Swapping side chains on a nanobody against an MpsC domain protein

The starting design was a 126-residue nanobody set against a mostly helical patch of the MpsC domain-containing protein of a Na+-translocating membrane potential-generating system from Thermoactinomycetaceae. Every structure here, and every conclusion about binding, came from computational prediction rather than measurement.

Target sequence: MPAMSKGACEAKVCELFTKYHKDMVGRGTKHVRTMLSDELLLIEQDGVLTKEEQNILRFDENGRLIKDIRRRLFEAYRNRLEKEIEQVIGGTITFLAFDIQPVNEKIRVIYSVERLG

Starting nanobody: QVQLQESGGGLVQAGGSLRLSCAASGGTDSIYAMAWFRQAPGKAREFAAGIIVSSGSTDYEDSVKGRFTISRDNAKNTMYLQMNSLKPEDTAVYYCAAFALEIDPRTGFPRLVSYWGKGTQVTVSS

Predicted starting complex, target first:
């Protein structure tokens, strides 16, 4: 039985990702969108690059360095973040994908969801 | 904390050369990229040249390609900018920047951090 509505869960997950982004790069709120279904949890973050990272893209071929660094940041926080997500949604998540598009300044994170009844 | 010290600026005649240095000290193992930026009077600070530490890959602003060469001495943690065929429009304050992924000692988790030098003046007279 779900503890919170779908919309309330989505809002709380957005708050979590905003907090963790600030911890990772030291900047305030970015636009975050969360979509929760019975099977999937999708988080999309816009405007994720710092001004410094935007400059590095000039000499970072295909954004390879920026992608590597952001994946390493995400992996360092993942265990704590995922435990908090599971508490919010009342279920188990399994990591599927971390997608970063440096030129578009977007990060998407995708989980499969299994809610406990 | 990383600390950056620029040197090598000065006054030079058009057509001349200068070599800028940026010595990095402190937690330099965390630096993944370094760059030179420049700011001419009344203008925004602009990228001039950059280098990726692990690969040695470089890039340059179009107006300096072929005249400027960025390099790095890993043993000395020092970045250089060799500036040849200088023009009056190269007149600017040149800033060294370093970009790092550092462990925040309060949390034990990594953060992105940037470091900037105080700048060195380059003046090219006609």
């Amino acid at each position: 039985m779900p503890a919170m509505s779908k919309g309330a869960c989505e809002a709380k997950v957005c708050e979590l990702f905003t907090k963790y982004h600030k911890d990772m790069v030291g900047r305030g709120t970015k636009h975050v969108r969360t979509m929760l279904s019975d099977e999937l949890l999708l988080i999309e973050q816009d405007g994720v690059l710092t001004k410094e990272e935007q400059n590095i893209l000039r000499f970072d071929e295909n954004g390879r360095l920026i992608k590597d660094i952001r994946r390493r940041l995400f992996e360092a926080y993942r265990n704590r973040l995922e435990k908090e997500i599971e508490q919010v949604i009342g279920g188990t998540i399994t990591f599927l994908a971390f997608d970063i598009q440096p030129v578009n300044e977007k990060i998407r994170v995708i989980y499969s969801v299994e809610r406990l009844g | 904390q990383v600390q950056l010290q620029e040197s090598g600026g000065g006054l030079v005649q058009a057509g001349g050369s200068l070599r800028l240095s940026c010595a990095a000290s402190g937690g330099t193992d965390s630096i993944y990229a370094m760059a030179w930026f420049r700011q001419a009077p009344g203008k925004a600070r602009e990228f001039a040249a950059g280098i990726i530490v692990s690969s040695g890959s470089t890039d340059y602003e179009d107006s300096v390609k072929g005249r400027f060469t960025i390099s790095r001495d890993n043993a000395k943690n020092t970045m250089y900018l060799q500036m040849n065929s200088l023009k009056p429009e190269d007149t600017a304050v040149y800033y060294c920047a370093a970009f790092a992924l550092e462990i925040d000692p309060r949390t034990g988790f990594p953060r992105l951090v940037s470091y900037w030098g105080k700048g060195t003046q380059v003046t090219v007279s006609s």

Numbering is sequential along each chain, without an antibody scheme. The nanobody's Ala33, Phe47, Ile52 and Asp59 gathered around target Phe59, while its Tyr32 lay against target Ile56, Leu65 and Ile69. In CDR3, Phe99 and Ser114 met target Glu52, Leu101 and Leu112 reached target Leu73, and Phe109 and Pro110 covered target Ala76 and Tyr77. Each step below swapped nanobody residues in the baseline, the best design up to that point.

In step 1, the Gly50Arg/Asp59Glu/Phe109Tyr variant was predicted to be a far weaker binder than the start, which remained the baseline. It had no reliable placement on the target. Gly50 and Asp59 had bordered target Phe59, and Phe109 had rested on target Ala76, Tyr77 and Arg80. Longer charged chains may have crowded the Phe59 ring, but no swap was tested alone.

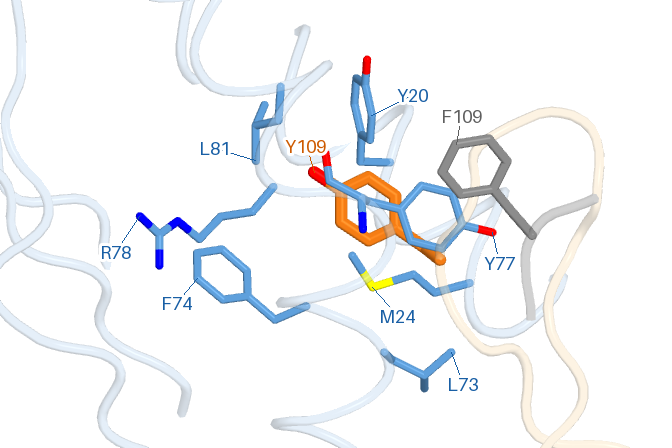
Phe109Tyr, with the variant laid onto the earlier pose, near target Met24, Leu73, Phe74 and Tyr77, with the old side chain gray, the new one orange and target residues blue. The close-ups each come from a single predicted structure, whose polar contacts are dashed; only those that persist from model to model count as bonds in the text.

In step 2, the predicted outcome of Tyr32Glu/Phe99Tyr for engagement of the target was an improvement, and the pair entered the baseline. Glu32 gave up the tyrosine's contacts with target Ile56 and Ile69, kept Leu65 and formed a salt bridge with Arg72. Tyr99 retained the ring's packing on target Glu52 and Ile56 and added a hydrogen bond to Asn55. Together these polar pairings apparently outweighed the loss of backbone hydrogen bonds from Pro110 to target Tyr77 and from Leu112 to target Met24.

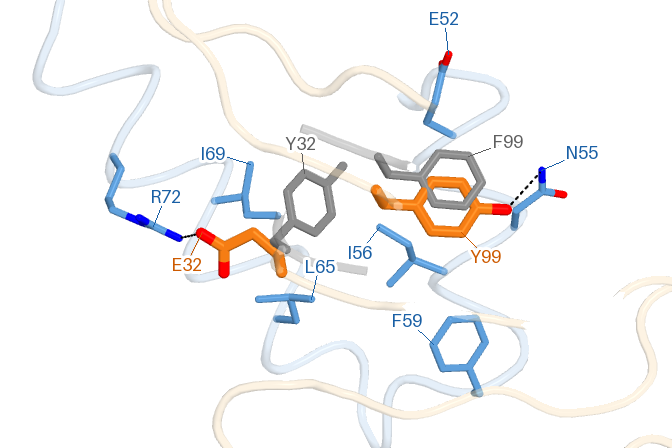
Tyr32Glu and Phe99Tyr with target Glu52, Asn55, Ile56, Leu65, Ile69 and Arg72.

In step 3, the Ser57Ile/Asp59Gly/Leu101Ile variant was predicted to bind more strongly, and all three swaps were carried forward. Leu101 had by then only grazed the target, whereas Ile101 settled against target Ile69. Ile57 and Gly59 merely brushed target Phe59, and Glu32 lost target Leu65 and lay near the like-charged Asp68. A better hydrophobic fit at 101, or removing an acid beside an aromatic ring, could have helped.

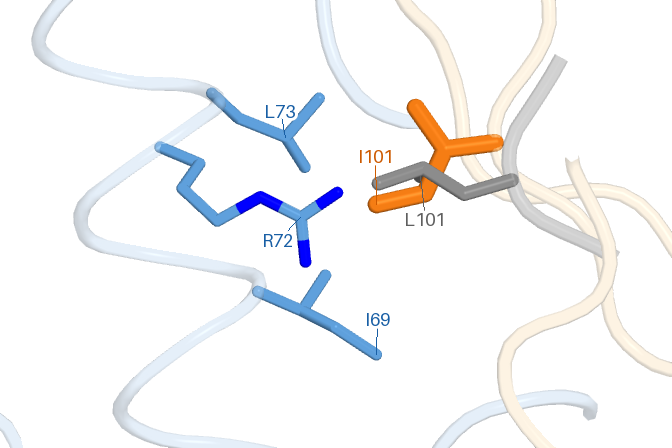
Leu101Ile with target Ile69, Arg72 and Leu73.

In step 4, Ile51Pro/Gly59Arg/Arg111His sharply weakened predicted binding and was dropped. The complex could not be modelled with confidence. Ile51 and Gly59 had lain at the margin of target Phe59, and Arg111 had leaned on target Val25. Proline lacks a backbone NH and may have disturbed the strand entering CDR2, though the other swaps were also suspects.

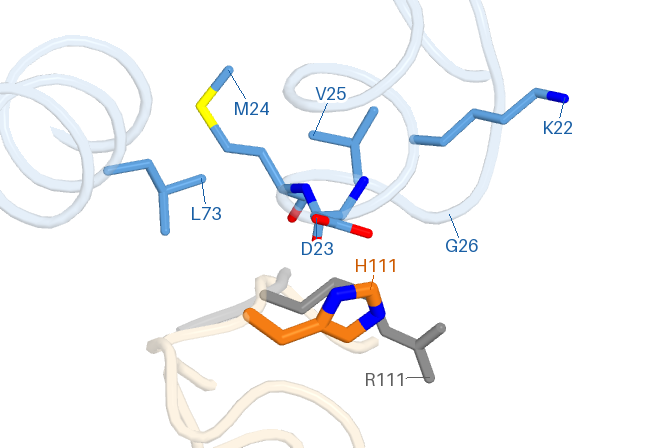
Arg111His with target Asp23, Met24, Val25 and Leu73.

Step 5 brought Ile101Val/Thr107Tyr/Ser114Arg, and predicted binding went down steeply, so the baseline stood. Val101 still met target Ile69, and Tyr107 found no lasting partner. Arg114 lay against target Glu52, as the serine had, without forming a salt bridge. Tyr99 lost its hydrogen bond to target Asn55 and Leu112 left target Ile69, suggesting that CDR3 sat less snugly.

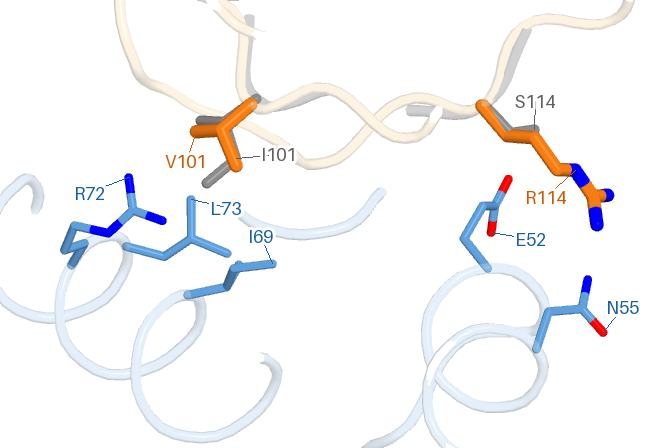
Ile101Val and Ser114Arg with target Glu52, Asn55, Ile69 and Arg72.

When Gly50Ala/Arg111Leu was assessed in step 6, the binder badly underperformed the baseline in the prediction and was set aside. No dependable pose emerged. Leucine might seem a natural partner for target Val25, but it removed the arginine's charge and reach. Alanine added only a methyl group near target Phe59, which could still be too much if glycine was providing clearance.

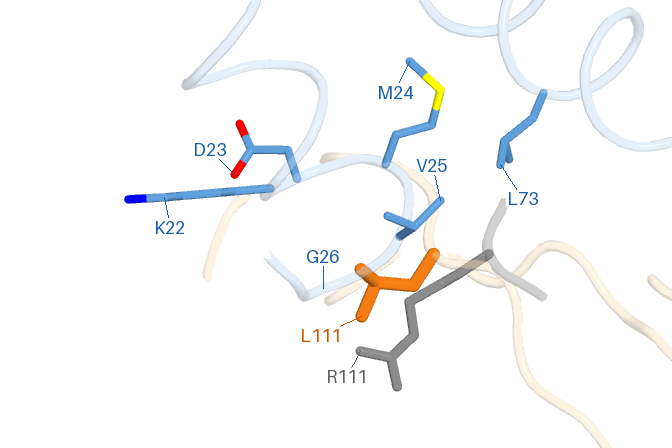
Arg111Leu with target Asp23, Met24, Val25 and Leu73.

In step 7, the Gly50Phe/Pro110Phe/Leu112Val variant was modelled as a much weaker binder and was not kept. Its position on the target was uncertain. Pro110 had fitted against target Leu73 and Ala76, and Leu112 had spanned target Glu52, Glu53 and Ile69. The swaps freed a rigid point in the loop, shortened a contacting side chain and put a ring at position 50, any of which might have spoiled the fit.

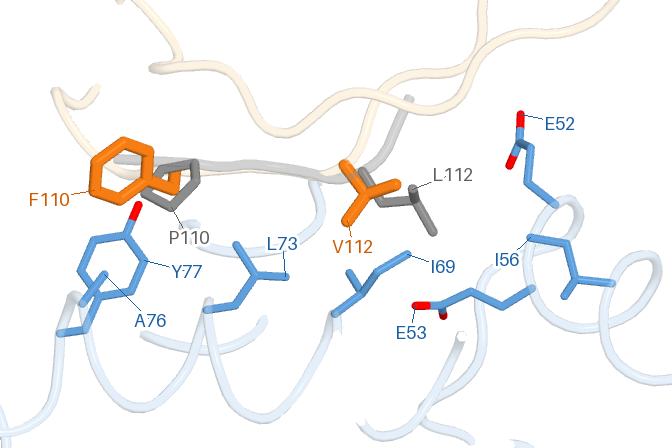
Pro110Phe and Leu112Val with target Glu53, Ile69, Leu73, Ala76 and Tyr77.

In step 8, the computed outcome of Ile52Leu/Gly59Asp was a large loss, leaving the baseline unchanged. Ile52 had nestled among target Phe59, Asp60 and Leu65, but the variant found no convincing pose. Asp59 had been compatible with docking in earlier designs, so some suspicion fell on leucine, which matches isoleucine in size but branches farther from the backbone.

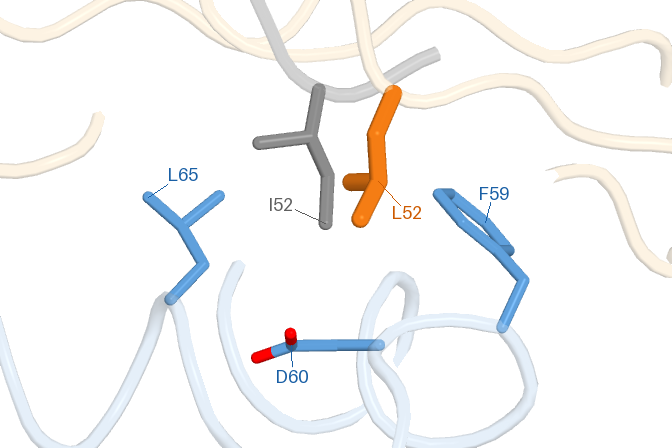
Ile52Leu with target Phe59, Asp60 and Leu65.

In step 9, the Ile57Pro/Gly59Tyr/Asp104Gly variant was expected to bind far less strongly and was discarded. Tyr59 did pack against target Phe59, but Pro57 made no stable contact and Ile52 slipped off target Asp60. Position 104 stayed clear of the target throughout. These small shifts did not explain so large a drop, although proline and glycine can both alter loop shape.

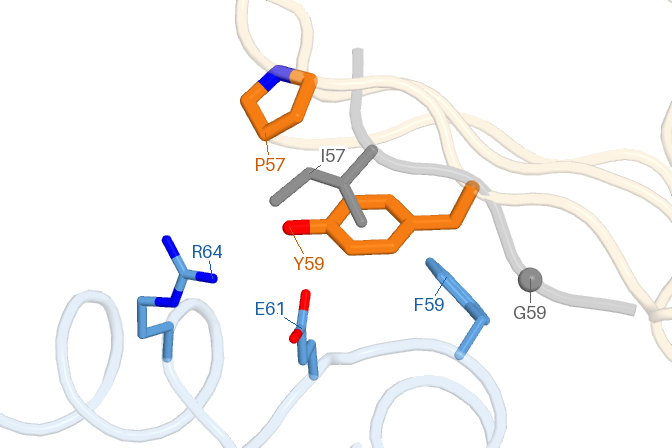
Ile57Pro and Gly59Tyr with target Phe59, Glu61 and Arg64.

In step 10, Glu32Leu/Val113Thr weakened predicted binding and was not adopted. Leu32 lay on target Leu65 and Ile69 and removed the like-charge approach to Asp68, but it gave up the salt bridge with Arg72. Position 113 lost only a faint touch on target Glu52. The salt bridge therefore seemed worth more than the extra hydrophobic contact.

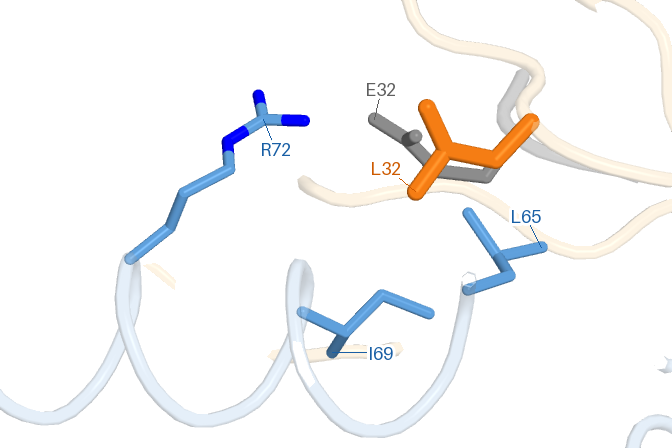
Glu32Leu with target Leu65, Ile69 and Arg72.

With Glu32Val/Arg106Glu/Leu112Tyr in step 11, computed binding fell a long way, and the baseline held. Val32 touched only target Leu65, forfeiting Ile69 and the Arg72 salt bridge. Tyr112 kept the leucine's partners and added a hydrogen bond to target Glu53, while position 106 had no steady partner with either charge. The new bond evidently could not offset the other changes.

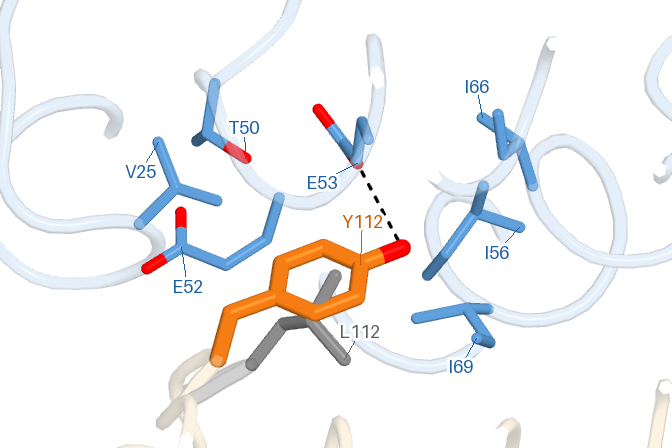
Leu112Tyr with target Glu52, Glu53, Ile56 and Ile69.

Step 12 assessed Ile52Met/Tyr99Arg, and the modelled binder fell far short of the baseline, so neither swap stayed. No trustworthy complex was obtained. Arginine offered a charge to target Glu52, but replaced a ring that had also covered target Asn55 and Ile56. Methionine put a flexible, unbranched chain where isoleucine had sat between target Phe59 and Leu65.

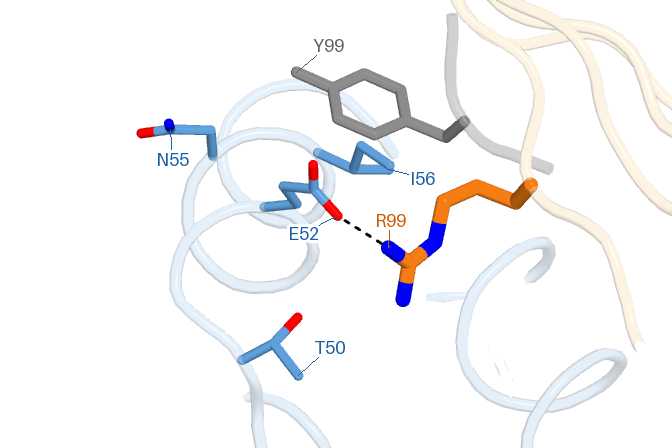
Tyr99Arg with target Thr50, Glu52, Asn55 and Ile56.

In step 13, the Ile52Lys/Tyr99Phe variant was a far weaker binder by prediction and was passed over. Lys52 formed a salt bridge with target Asp60 and kept Leu65, but lost Phe59. Phe99 retained the tyrosine's packing without its hydrogen bond to target Asn55. Either loss may have mattered, and the new charge pair did not rescue the design.

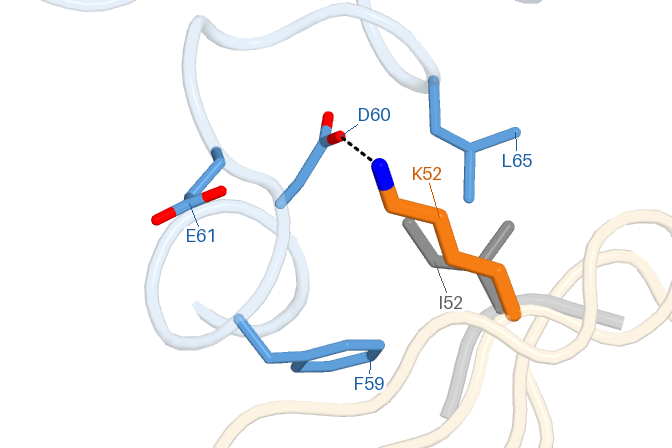
Ile52Lys with target Phe59, Asp60, Glu61 and Leu65.

In step 14, the predicted outcome of Ile52Thr/Glu102Asp/Phe109Leu was an improvement, and it became the baseline. Thr52, branched at the beta carbon like isoleucine, kept target Phe59 and Leu65 while releasing Asp60. Leu109 held target Tyr77 and Arg80 but left Ala76, and position 102 remained without a steady contact. Pro110 regained its backbone hydrogen bond to target Tyr77, and nanobody Glu61 formed a salt bridge with target Arg58. The smaller side chains may have let the binder reseat, although Ala35 lost target Phe59 and Leu112 lost target Glu52.

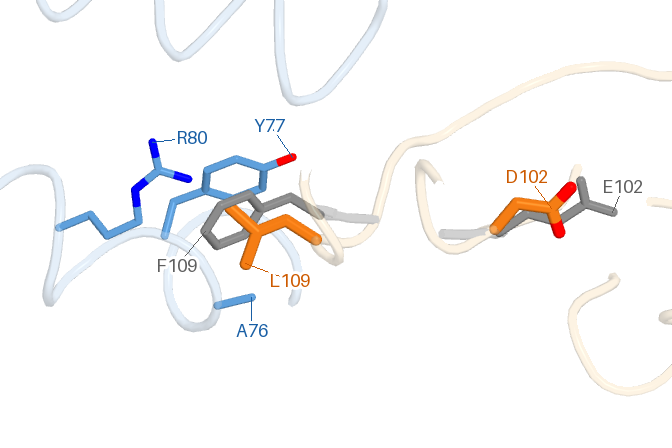
Phe109Leu and Glu102Asp with target Ala76, Tyr77 and Arg80.

In step 15, the Gly50Ala/Ile57Glu/Gly59Asn variant was predicted to bind much less strongly and was rejected. It could not be placed reliably. All three positions had lightly touched target Phe59, and Ile57 had also brushed target Glu61, which a glutamate might repel. As in every variant that replaced Gly50, the pose was lost, though other swaps always came along.

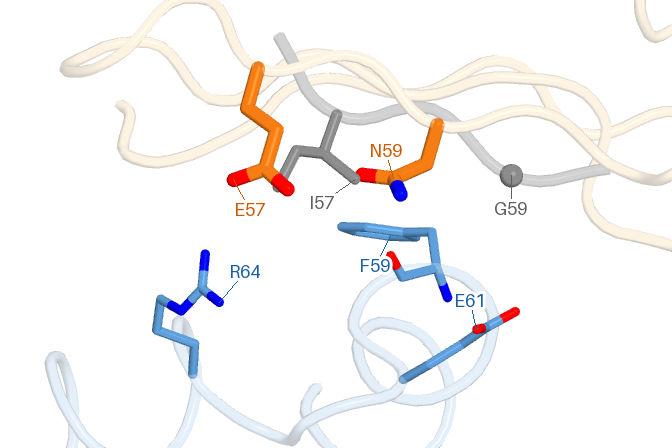
Ile57Glu and Gly59Asn with target Phe59, Glu61 and Arg64.

The best design overall was that of step 14, with a confidently modelled interface and far better predicted binding than the start. It carried Tyr32Glu/Ile52Thr/Ser57Ile/Asp59Gly/Phe99Tyr/Leu101Ile/Glu102Asp/Phe109Leu.

Final nanobody: QVQLQESGGGLVQAGGSLRLSCAASGGTDSIEAMAWFRQAPGKAREFAAGITVSSGITGYEDSVKGRFTISRDNAKNTMYLQMNSLKPEDTAVYYCAAYAIDIDPRTGLPRLVSYWGKGTQVTVSS

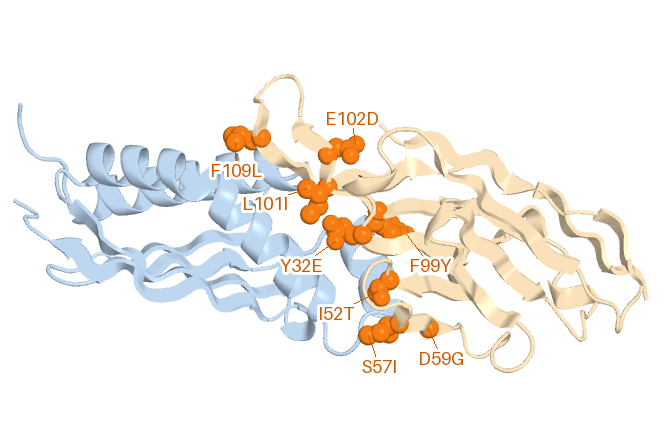
The whole final complex, with the target pale blue, the nanobody pale orange and side chains that differ from the start as orange spheres.

Because swaps always came in groups, the preferences of this target are inferences. The predictions favored a compact cradle for target Phe59, built from nanobody Ala33, Phe47 and a beta-branched residue at 52, with glycine at 50 and 59. They favored acids facing the target's arginines, Glu32 for Arg72 and Glu61 for Arg58. In CDR3 they favored an aromatic ring at 99 over target Glu52 and Ile56, preferably tyrosine, although its bond to Asn55 was not evident in the final model. Ile101 and Leu112 suited target Ile69, Leu109 and Pro110 suited the surface around target Tyr77, and the small Ser114 hydrogen bonded to target Glu52. Arg111 lay against target Met24, and Leu112 bonded to that residue's backbone.

The predictions disfavored variants with any side chain at 50, leucine or a long chain at 52, proline at 51 or 57, a replacement for Arg111, or a hydrophobic residue in place of Glu32. Above all, they gave little reward for a new salt bridge or hydrogen bond when established contacts were surrendered in the same step.